# A nanobody on the hydrophobic face of FliW

The surface covered by this nanobody, on the bacterial flagellar assembly factor FliW, was a patch of β-strands and loops rich in aromatic side chains. All structures here were computed, and every change in binding was a model's judgment of a predicted interface, never a measurement.

Target sequence: MSKTPLKGKVIGFEDYADYVLEDAFGEASPFRILSCNDASVSFIMANPFKIIDDYTFRIEDDLVNDLGLNGLGDVAVLCIVRYEGHTFFINLRSPLIINTARGVFIQTILQDEAYSVSVPFEMKKVE

Starting nanobody: QVQLVESGGGLVQPGGSLRLSCAASGSTSGIVIEGWYRQAPGEQRESVASMFGDFLIYYADSVKGRFTISRDNAKNTVALQMNSLKPEDTAVYYCHAYGQLPPGLIKYWGQGTQVTVSS

A model of the two together, with the target as the first chain:
């Protein structure tokens, strides 16, 4: 499994800044696991563009500068996923914006209220 | 807190079978991902099989068709049925689980159980 070191902070877990991003359920899977190096805390992450049709937003200039982005080729976007009550939920309002070349990320909060922190989606059951 | 205890390891001849079991205790209602990793001497720990609830099952290429992961919700256990064992399957096998800590997870590990495949 590929493991990518990332530095950044997750909202509500700001005491931690060192993470590893790992493939989950094979490379074709939309899921990754973001694991804290200094604690047992982890997050299920998913590429929202593979899960939600019509999801889009602009990365603001201050975020581009803070992350040191040199164009869209170095950027990845991941959103936190929860599983609750046999339903998956994805947080489309607070994506992680990742500079893949530098291994850093910022979790931002999108200001438009149309973005929800808890958007249900379905995965086909296996076994 | 969740505690994981593996059982079922041991010595077996090539071509043989073993069934590993992992019992989970404590506050287990929030467990969403469970699986098995293994580590041979001098090597990195590697994922063998994983389950995301009842939605996704993953197997490493080296074990596909030979190993089967399953869960018994009533007993709160997860098992790894290992068939057609090869010497290269020799390793310490670790149960792992992710329990919910919204918006994230906490990962738990078992102590490990030795599997040795030798003629």
């Amino acid at each position: 499994m590929s493991k990518t070191p990332l530095k950044g902070k997750v909202i509500g877990f700001e005491d931690y800044a060192d993470y590893v991003l790992e493939d989950a359920f094979g490379e074709a899977s939309p899921f990754r696991i973001l694991s804290c190096n200094d604690a047992s805390v982890s997050f299920i992450m998913a590429n929202p563009f593979k899960i939600i049709d019509d999801y889009t937003f602009r990365i603001e200039d201050d975020l581009v500068n803070d992350l040191g982005l040199n164009g869209l080729g170095d950027v990845a976007v991941l959103c936190i996923v929860r599983y609750e009550g046999h339903t998956f939920f994805i947080n489309l309002r607070s994506p992680l914006i990742i500079n893949t070349a530098r291994g850093v990320f910022i979790q931002t909060i999108l200001q438009d209220e149309a973005y929800s922190v808890s958007v249900p989606f379905e995965m086909k059951k296996v076994e | 807190q969740v505690q994981l205890v593996e059982s079922g390891g041991g010595l077996v001849q090539p071509g043989g079978s073993l069934r590993l079991s992992c019992a989970a205790s404590g506050s287990t209602s929030g467990i969403v991902i469970e699986g098995w990793y293994r580590q041979a001497p001098g090597e990195q720990r590697e994922s063998v099989a994983s389950m995301f609830g009842d939605f996704l099952i993953y197997y490493a290429d080296s074990v596909k068709g030979r190993f089967t992961i399953s869960r018994d919700n009533a007993k709160n256990t997860v098992a790894l049925q290992m068939n057609s064992l090869k010497p290269e399957d020799t390793a310490v096998y670790y149960c792992h689980a992710y329990g919910q800590l919204p918006p994230g997870l906490i990962k738990y590990w078992g102590q490990g159980t030795q599997v040795t495949v030798s003629s």

Numbering runs sequentially along each chain, without an antibody scheme. At the start, the nanobody's CDR1 and CDR2 loops covered FliW's Phe25, Phe31, Ile44, Tyr83 and Phe88, while CDR3 lay along the target strand containing Ser42. Each mutant was made from the running best and compared with it. Substitutions were always in the nanobody, and the residues they touched belonged to FliW.

## The aromatic patch and the CDR3 turn

The first mutant changed Phe52 to Leu in CDR2 and Pro102 to Gly in CDR3. Phe52 had packed against FliW's Phe25, Phe31, Ile44 and Phe88, whereas Pro102 had no stable partner. The predicted effect was positive, and this became the running best. Leu52 kept all three aromatic partners, Gly102 grazed Arg82 and Glu84, and the nanobody's Leu105 gained Phe43. A more flexible CDR3 may have settled better, though either substitution could have been responsible.

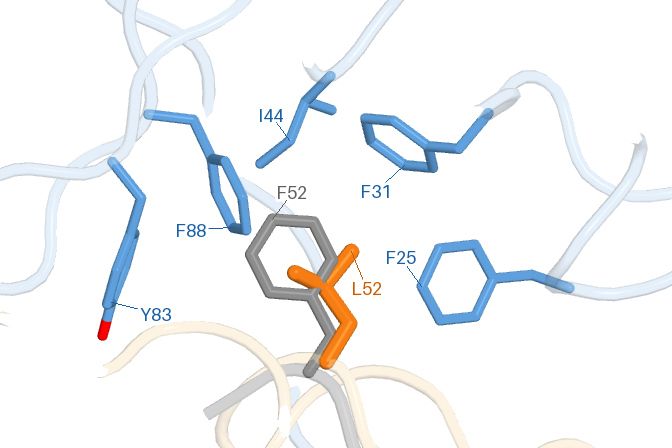
Phe52 to Leu beside FliW's Phe25, Phe31 and Phe88, with the old side chain gray, the new one orange and target residues blue. These views use one predicted model apiece and draw its polar contacts as dashes; only those that persist from model to model count as bonds in the text.

Next came Leu56 to Val and Pro103 to Asn. The leucine had rested on FliW's Phe25, Phe31 and Met123, and the proline on Phe13. The pair was expected to hurt and was dropped. Val56 held no steady contact, and Asn103 only brushed Phe43 and Arg82, so lost hydrophobic packing was the likely cost.

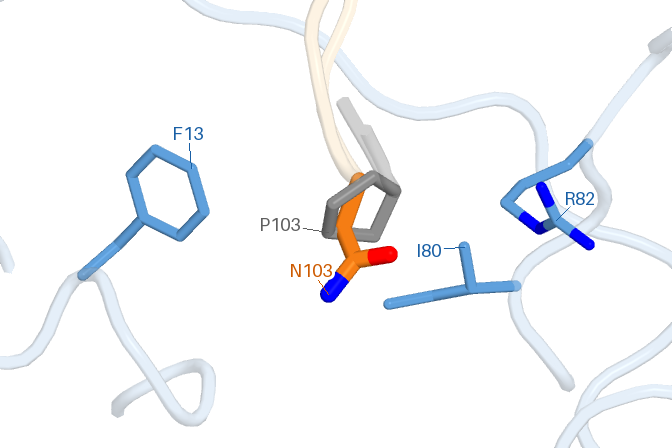
Pro103 to Asn near FliW's Phe13, Ile80 and Arg82.

A CDR2 mutant combined Leu52 to Trp, Leu56 to Met and Ile57 to Phe. Both leucines had shared FliW's Phe25 and Phe31, while Ile57 hardly reached Val126. The predicted effect was strongly negative. The model could not place this nanobody reliably, perhaps because the added bulk crowded the aromatic patch.

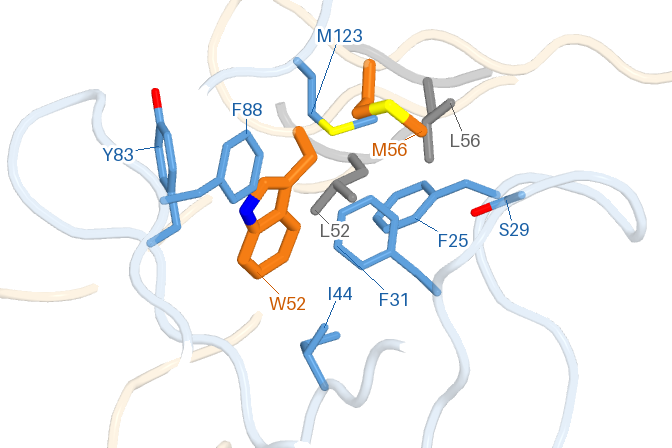
Leu56 to Met and Leu52 to Trp among FliW's Phe25, Phe31 and Phe88.

In CDR3, Gly102 to Trp was paired with Gly104 to Asn. The first glycine had skimmed FliW's Arg82 and Glu84, the second Ser42 and Phe43. These substitutions were expected to hurt badly. Again no trustworthy pose emerged. Glycine permits unusual backbone angles, and losing both may have distorted the turn.

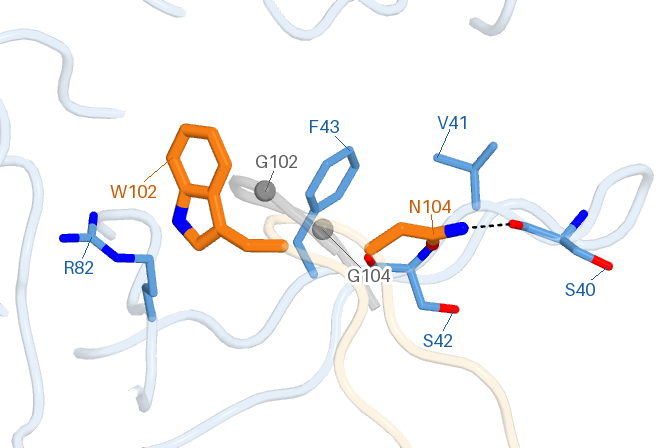
Gly104 to Asn and Gly102 to Trp near FliW's Ser42, Phe43 and Arg82.

## Around the target's Phe25 and Tyr83

Tyr58 to Asn in CDR2 accompanied Gly104 to Ala. The tyrosine had lain against FliW's Met1, Phe25 and Gly26, and the glycine lightly against Ser42 and Phe43. The model expected this mutant to help, so it was carried forward. Asn58 kept Phe25 and hydrogen-bonded to the backbone of Ala24, as the nanobody's Ser50 now did too. Ala104 packed against Phe13 and Phe43. Both the polar anchoring and the added methyl group were plausible contributors.

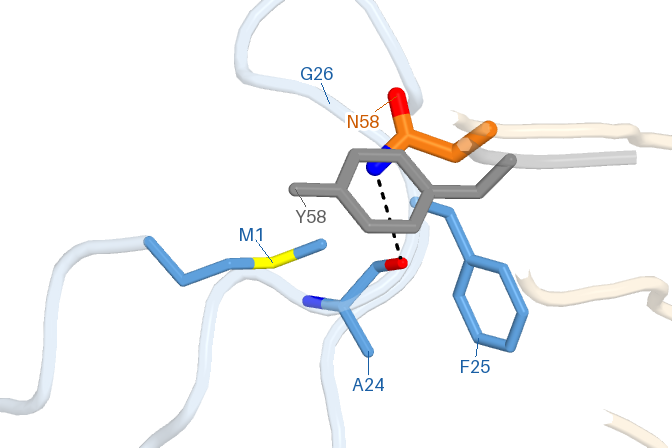
Tyr58 to Asn beside FliW's Met1, Ala24, Phe25 and Gly26.

The following mutant changed Ile33 to Val in CDR1, with Gly53 to Leu and Ile57 to Thr in CDR2. The nanobody's Ile33 had contacted FliW's Phe25 and Ile44, Gly53 had no lasting partner, and Ile57 grazed Val126. With a positive predicted effect, all three entered the running best. Val33 retained Phe25, Thr57 made no steady contact, and Leu53 reached Tyr83 and Phe88. Covering those rings seemed the likeliest benefit, although it was not tested alone.

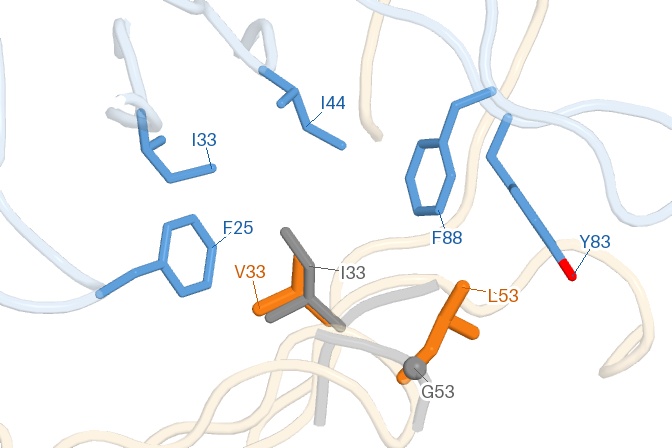
Ile33 to Val and Gly53 to Leu near FliW's Phe25, Ile44, Tyr83 and Phe88.

Gln100 to Gly was then tried with Gly102 to Trp. The CDR3 glutamine had packed on FliW's Arg82 and hydrogen-bonded to the Tyr83 backbone, while Gly102 just reached Arg82. The predicted effect was negative. Gly100 lost both contacts, but Trp102 bonded to Tyr83 instead and spread across Ile44, Val81, Arg82 and Tyr83. Meanwhile the nanobody's Val32, Leu53 and Pro103 each lost an aromatic partner, suggesting that the large ring gained its contacts at their expense.

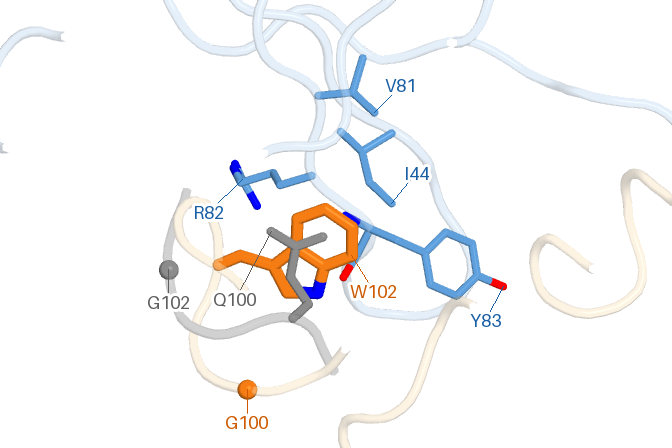
Gly102 to Trp and Gln100 to Gly beside FliW's Ile44, Val81, Arg82 and Tyr83.

Another mutant returned Leu53 to Gly and changed Asn58 to Asp. Leu53 had covered FliW's Tyr83 and Phe88, and Asn58 now rested on Met1 and Phe25. This was expected to hurt. Gly53 lost both rings, while Asp58 packed on Phe25 and Gly26 and bonded to the latter's backbone. The missing leucine probably mattered, though a negative charge near the target's Asp23 might also have been unfavorable.

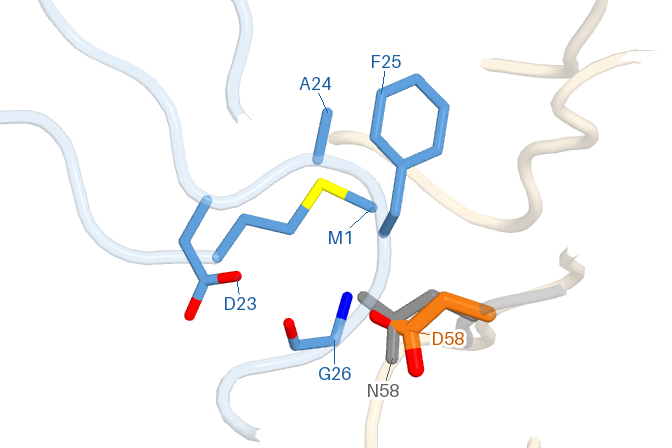
Asn58 to Asp near FliW's Met1, Asp23, Phe25 and Gly26.

Leu52 to Met came with Gly102 to Thr. Leu52 had sat among FliW's Phe25, Phe31, Phe88 and Met123, with Gly102 at the fringe of Arg82. The predicted effect was sharply negative. Both new residues kept the same partners, so the contacts did not explain the result.

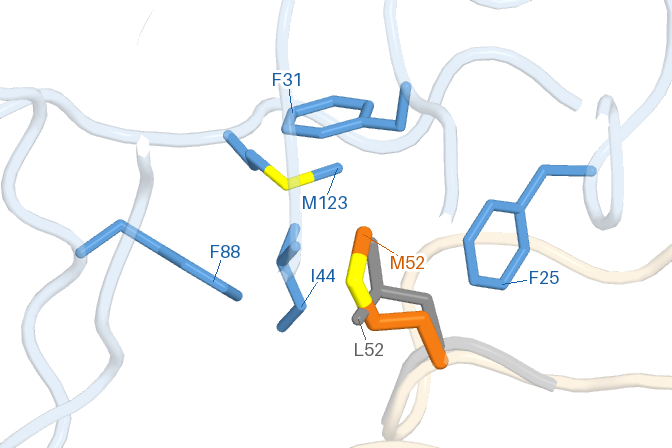
Leu52 to Met among FliW's Phe25, Phe31, Phe88 and Met123.

Isoleucine went into three sites: Ser50 to Ile, Phe55 to Ile and Gln100 to Ile. Ser50 and Gln100 had bonded to the backbone of FliW's Ala24 and Tyr83, respectively, and Phe55 had packed on Phe88 and Met123. The mutant was expected to hurt greatly. Ile55 kept its partners, while Ile50 packed on Ala24 and Phe25, and Ile100 on Tyr83. An isoleucine side chain cannot hydrogen-bond, so the likely penalty was covering polar backbone groups without satisfying them.

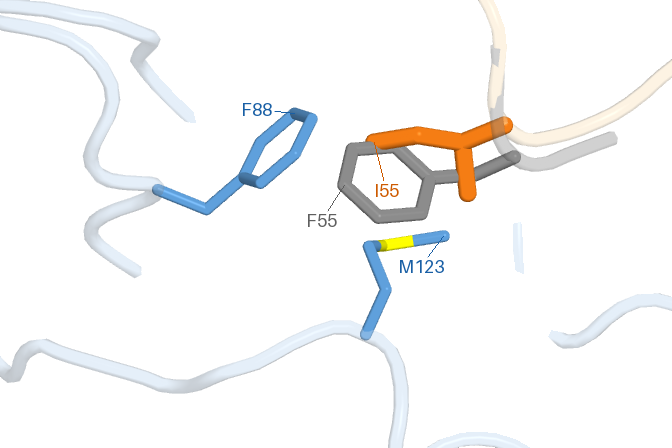
Phe55 to Ile against FliW's Phe88 and Met123.

## The rim and the Ser42 strand

Gly30 to Asn in CDR1 was combined with Lys107 to Gly in CDR3. Gly30 had no regular contact, and Lys107 only skimmed FliW's Ser35, Ser40 and Ser42. The predicted effect was positive, making this the running best. Neither new residue touched the target consistently, which left the gain unexplained by contacts.

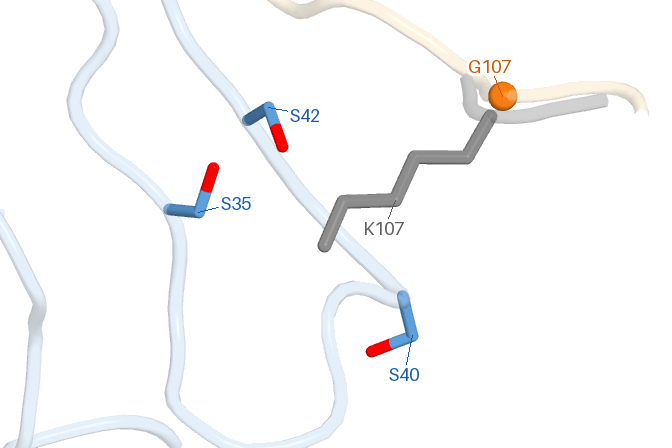
Lys107 to Gly near FliW's Ser35, Ser40 and Ser42.

The next substitutions were Phe55 to Tyr, Thr57 to Ile and Leu105 to Val. Phe55 had touched FliW's Phe88, Met123 and Lys125, and Thr57 had brushed Phe25. Leu105 had formed a backbone-to-backbone hydrogen bond with Ser42 while packing on Ser42, Phe43 and Ile44. The predicted effect was neutral, and the running best stood. Tyr55 added Lys124, Ile57 grazed Val126, and Val105 kept the bond but lost Phe43. Gains and losses may have cancelled.

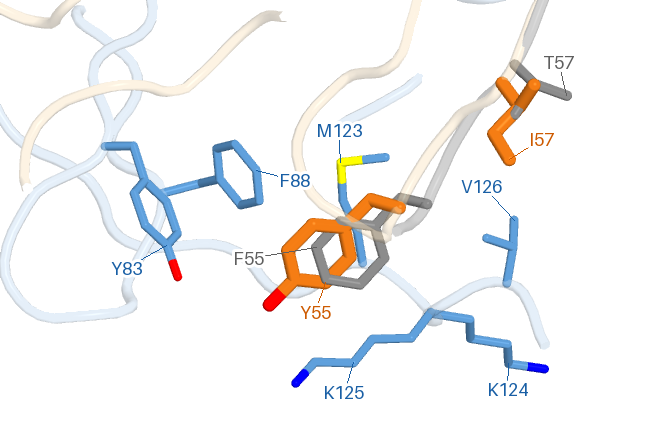
Phe55 to Tyr and Thr57 to Ile near FliW's Phe88, Met123, Lys124, Lys125 and Val126.

Leu56 to Pro, Tyr59 to Trp and Leu105 to Lys followed. Leu56 had packed on FliW's Phe25 and Phe31, Tyr59 had barely met Met1, and Leu105 had lain along Ser42, Phe43 and Ile44. Together they were expected to hurt severely. The pose shifted, leaving Pro56 and Trp59 with only glancing contacts, although Lys105 kept Ile44 and the Ser42 bond. Proline may have bent CDR2, and lysine's charge probably suited its hydrophobic surroundings poorly.

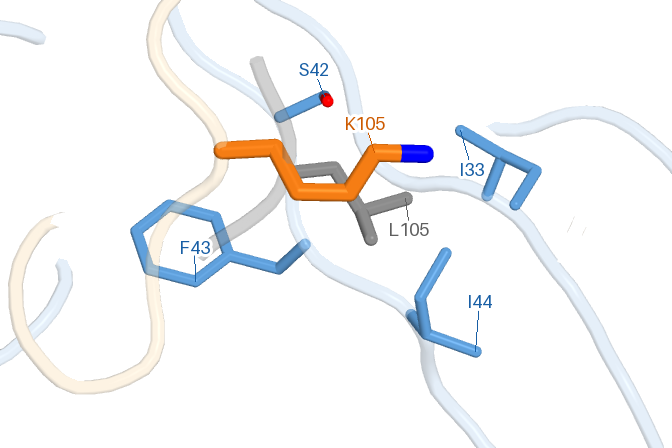
Leu105 to Lys beside FliW's Ile33, Ser42, Phe43 and Ile44.

## The Phe25 loop and its neighbors

Val33 to Gly and Ser50 to Pro altered residues that had, respectively, packed on FliW's Phe25 and bonded to the Ala24 backbone. The predicted effect was heavily negative. Gly33 had no steady partner, and Pro50 merely grazed Met1 and Ala24. Removing both holds on this target loop probably loosened the interface.

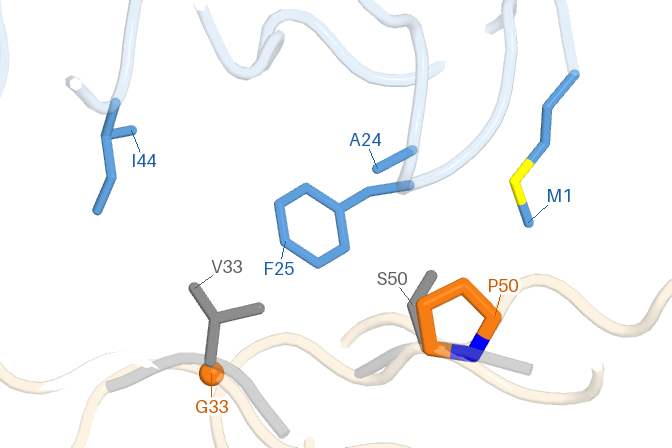
Ser50 to Pro and Val33 to Gly near FliW's Met1, Ala24, Phe25 and Ile44.

One mutant carried Leu53 to Met, Phe55 to Ala and Leu105 to Ile. Leu53 had touched FliW's Tyr83 and Phe88; Phe55 had touched Phe88, Met123 and Lys125; and Leu105 had followed the Ser42 strand. It was expected neither to help nor to hurt, and was not kept. Met53 and Ile105 preserved their contacts. Ala55 held only Met123, and the salt bridge from the nanobody's Asp54 to Lys125 disappeared, suggesting that this edge contributed little.

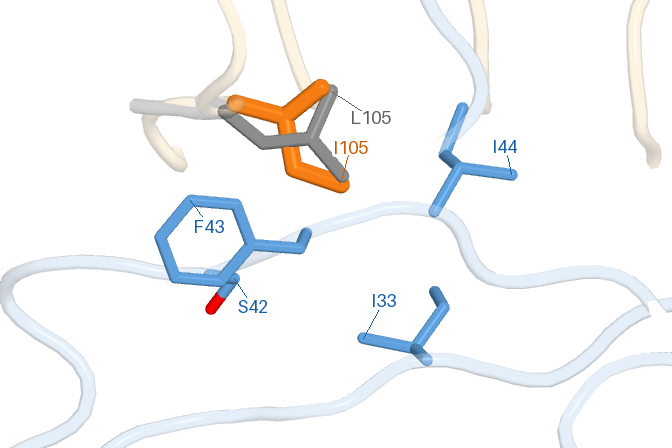
Leu105 to Ile beside FliW's Ser42, Phe43 and Ile44.

Phe55 to Tyr reappeared, now with Asn58 to Arg. Phe55 had the same partners as before, and Asn58 had rested on FliW's Met1, Ala24 and Phe25. The predicted effect was negligible, so the running best stayed. Both replacements kept those contacts, and Arg58 added Gly26. These sites apparently had room for larger polar groups.

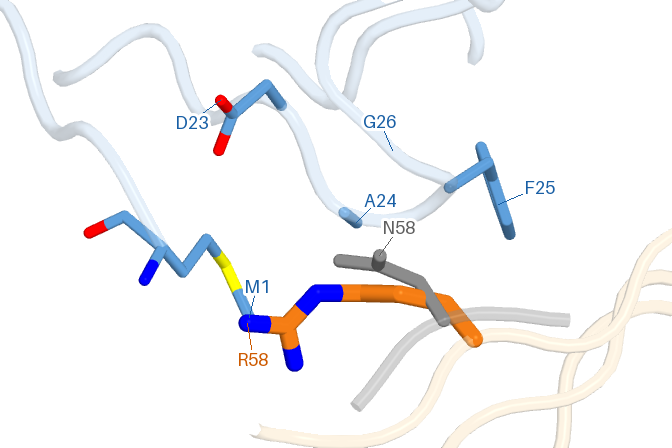
Asn58 to Arg near FliW's Met1, Ala24, Phe25 and Gly26.

## Phe88 and the target's C-terminal tail

Leu52 to Tyr was paired with Phe55 to Gln. Both old residues had packed on FliW's Phe88 and Met123, with Leu52 also on Phe25 and Phe31, and Phe55 on Lys125. The model expected the pair to hurt. Tyr52 traded Phe31 for Ile44, Gln55 lost Lys125, and the Asp54 salt bridge broke. Since similar losses at Lys125 had been tolerated with Ala55, a poor fit of tyrosine in the hydrophobic pocket seemed the likelier cause.

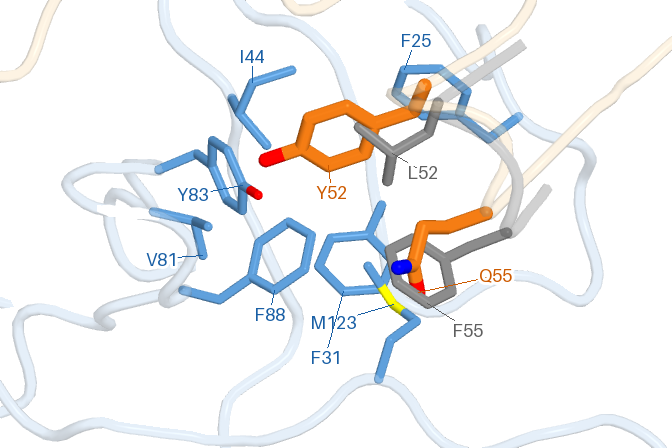
Leu52 to Tyr and Phe55 to Gln among FliW's Phe25, Phe31, Ile44, Phe88 and Met123.

Asp54 to Gln was made alongside Ala104 to Val. Asp54 had formed the salt bridge with FliW's Lys125, and Ala104 had packed on Phe13 and Phe43. The predicted effect was about nil, and neither was adopted. Gln54 had no stable contact, while Val104 kept both rings. The salt bridge was probably worth little, as is common when water competes for surface charges.

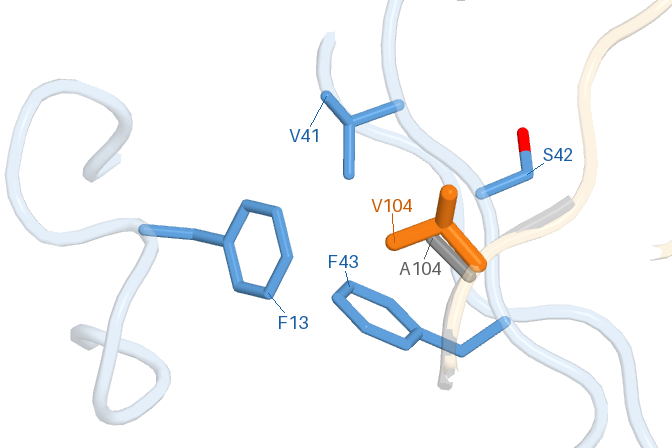
Ala104 to Val beside FliW's Phe13 and Phe43.

## What FliW wants from a binder

The best design overall carried Gly30 to Asn, Ile33 to Val, Phe52 to Leu, Gly53 to Leu, Ile57 to Thr, Tyr58 to Asn, Pro102 to Gly, Gly104 to Ala and Lys107 to Gly. Its modelled interface was confident, and it was predicted to bind far better than the starting nanobody.

Final nanobody: QVQLVESGGGLVQPGGSLRLSCAASGSTSNIVVEGWYRQAPGEQRESVASMLLDFLTNYADSVKGRFTISRDNAKNTVALQMNSLKPEDTAVYYCHAYGQLGPALIGYWGQGTQVTVSS

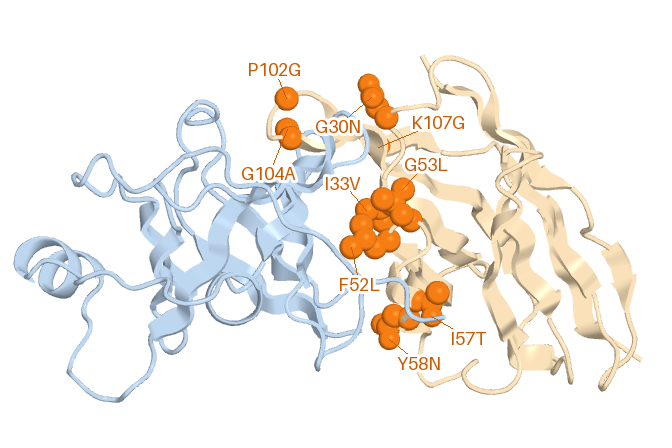
The final complex, with FliW pale blue, the nanobody pale orange and side chains that differ from the start as orange spheres.

Because substitutions always came in groups, individual preferences remained inferences. The predictions favored medium-sized hydrophobic side chains against FliW's Phe25, Phe31, Tyr83 and Phe88: valine at nanobody positions 32 and 33, and leucine at 52, 53 and 56, with methionine tolerated at 53. They also favored the nanobody's Ser50 and Gln100, which bonded to the target backbone at Ala24 and Tyr83.

In CDR3, the predictions favored glycine at 102, proline at 103 and a small hydrophobic residue at 104, the latter two facing FliW's Phe13. An aliphatic residue suited 105, where the backbone paired with the target's Ser42. Nanobody positions 54, 55, 57 and 58 appeared more forgiving. The changes to avoid, on these predictions, were enlarging position 52, replacing Leu56 or Gly102, stripping the side chain from 33 or 53, putting a charge at 105, and giving up the hydrogen bonds from 50 and 100.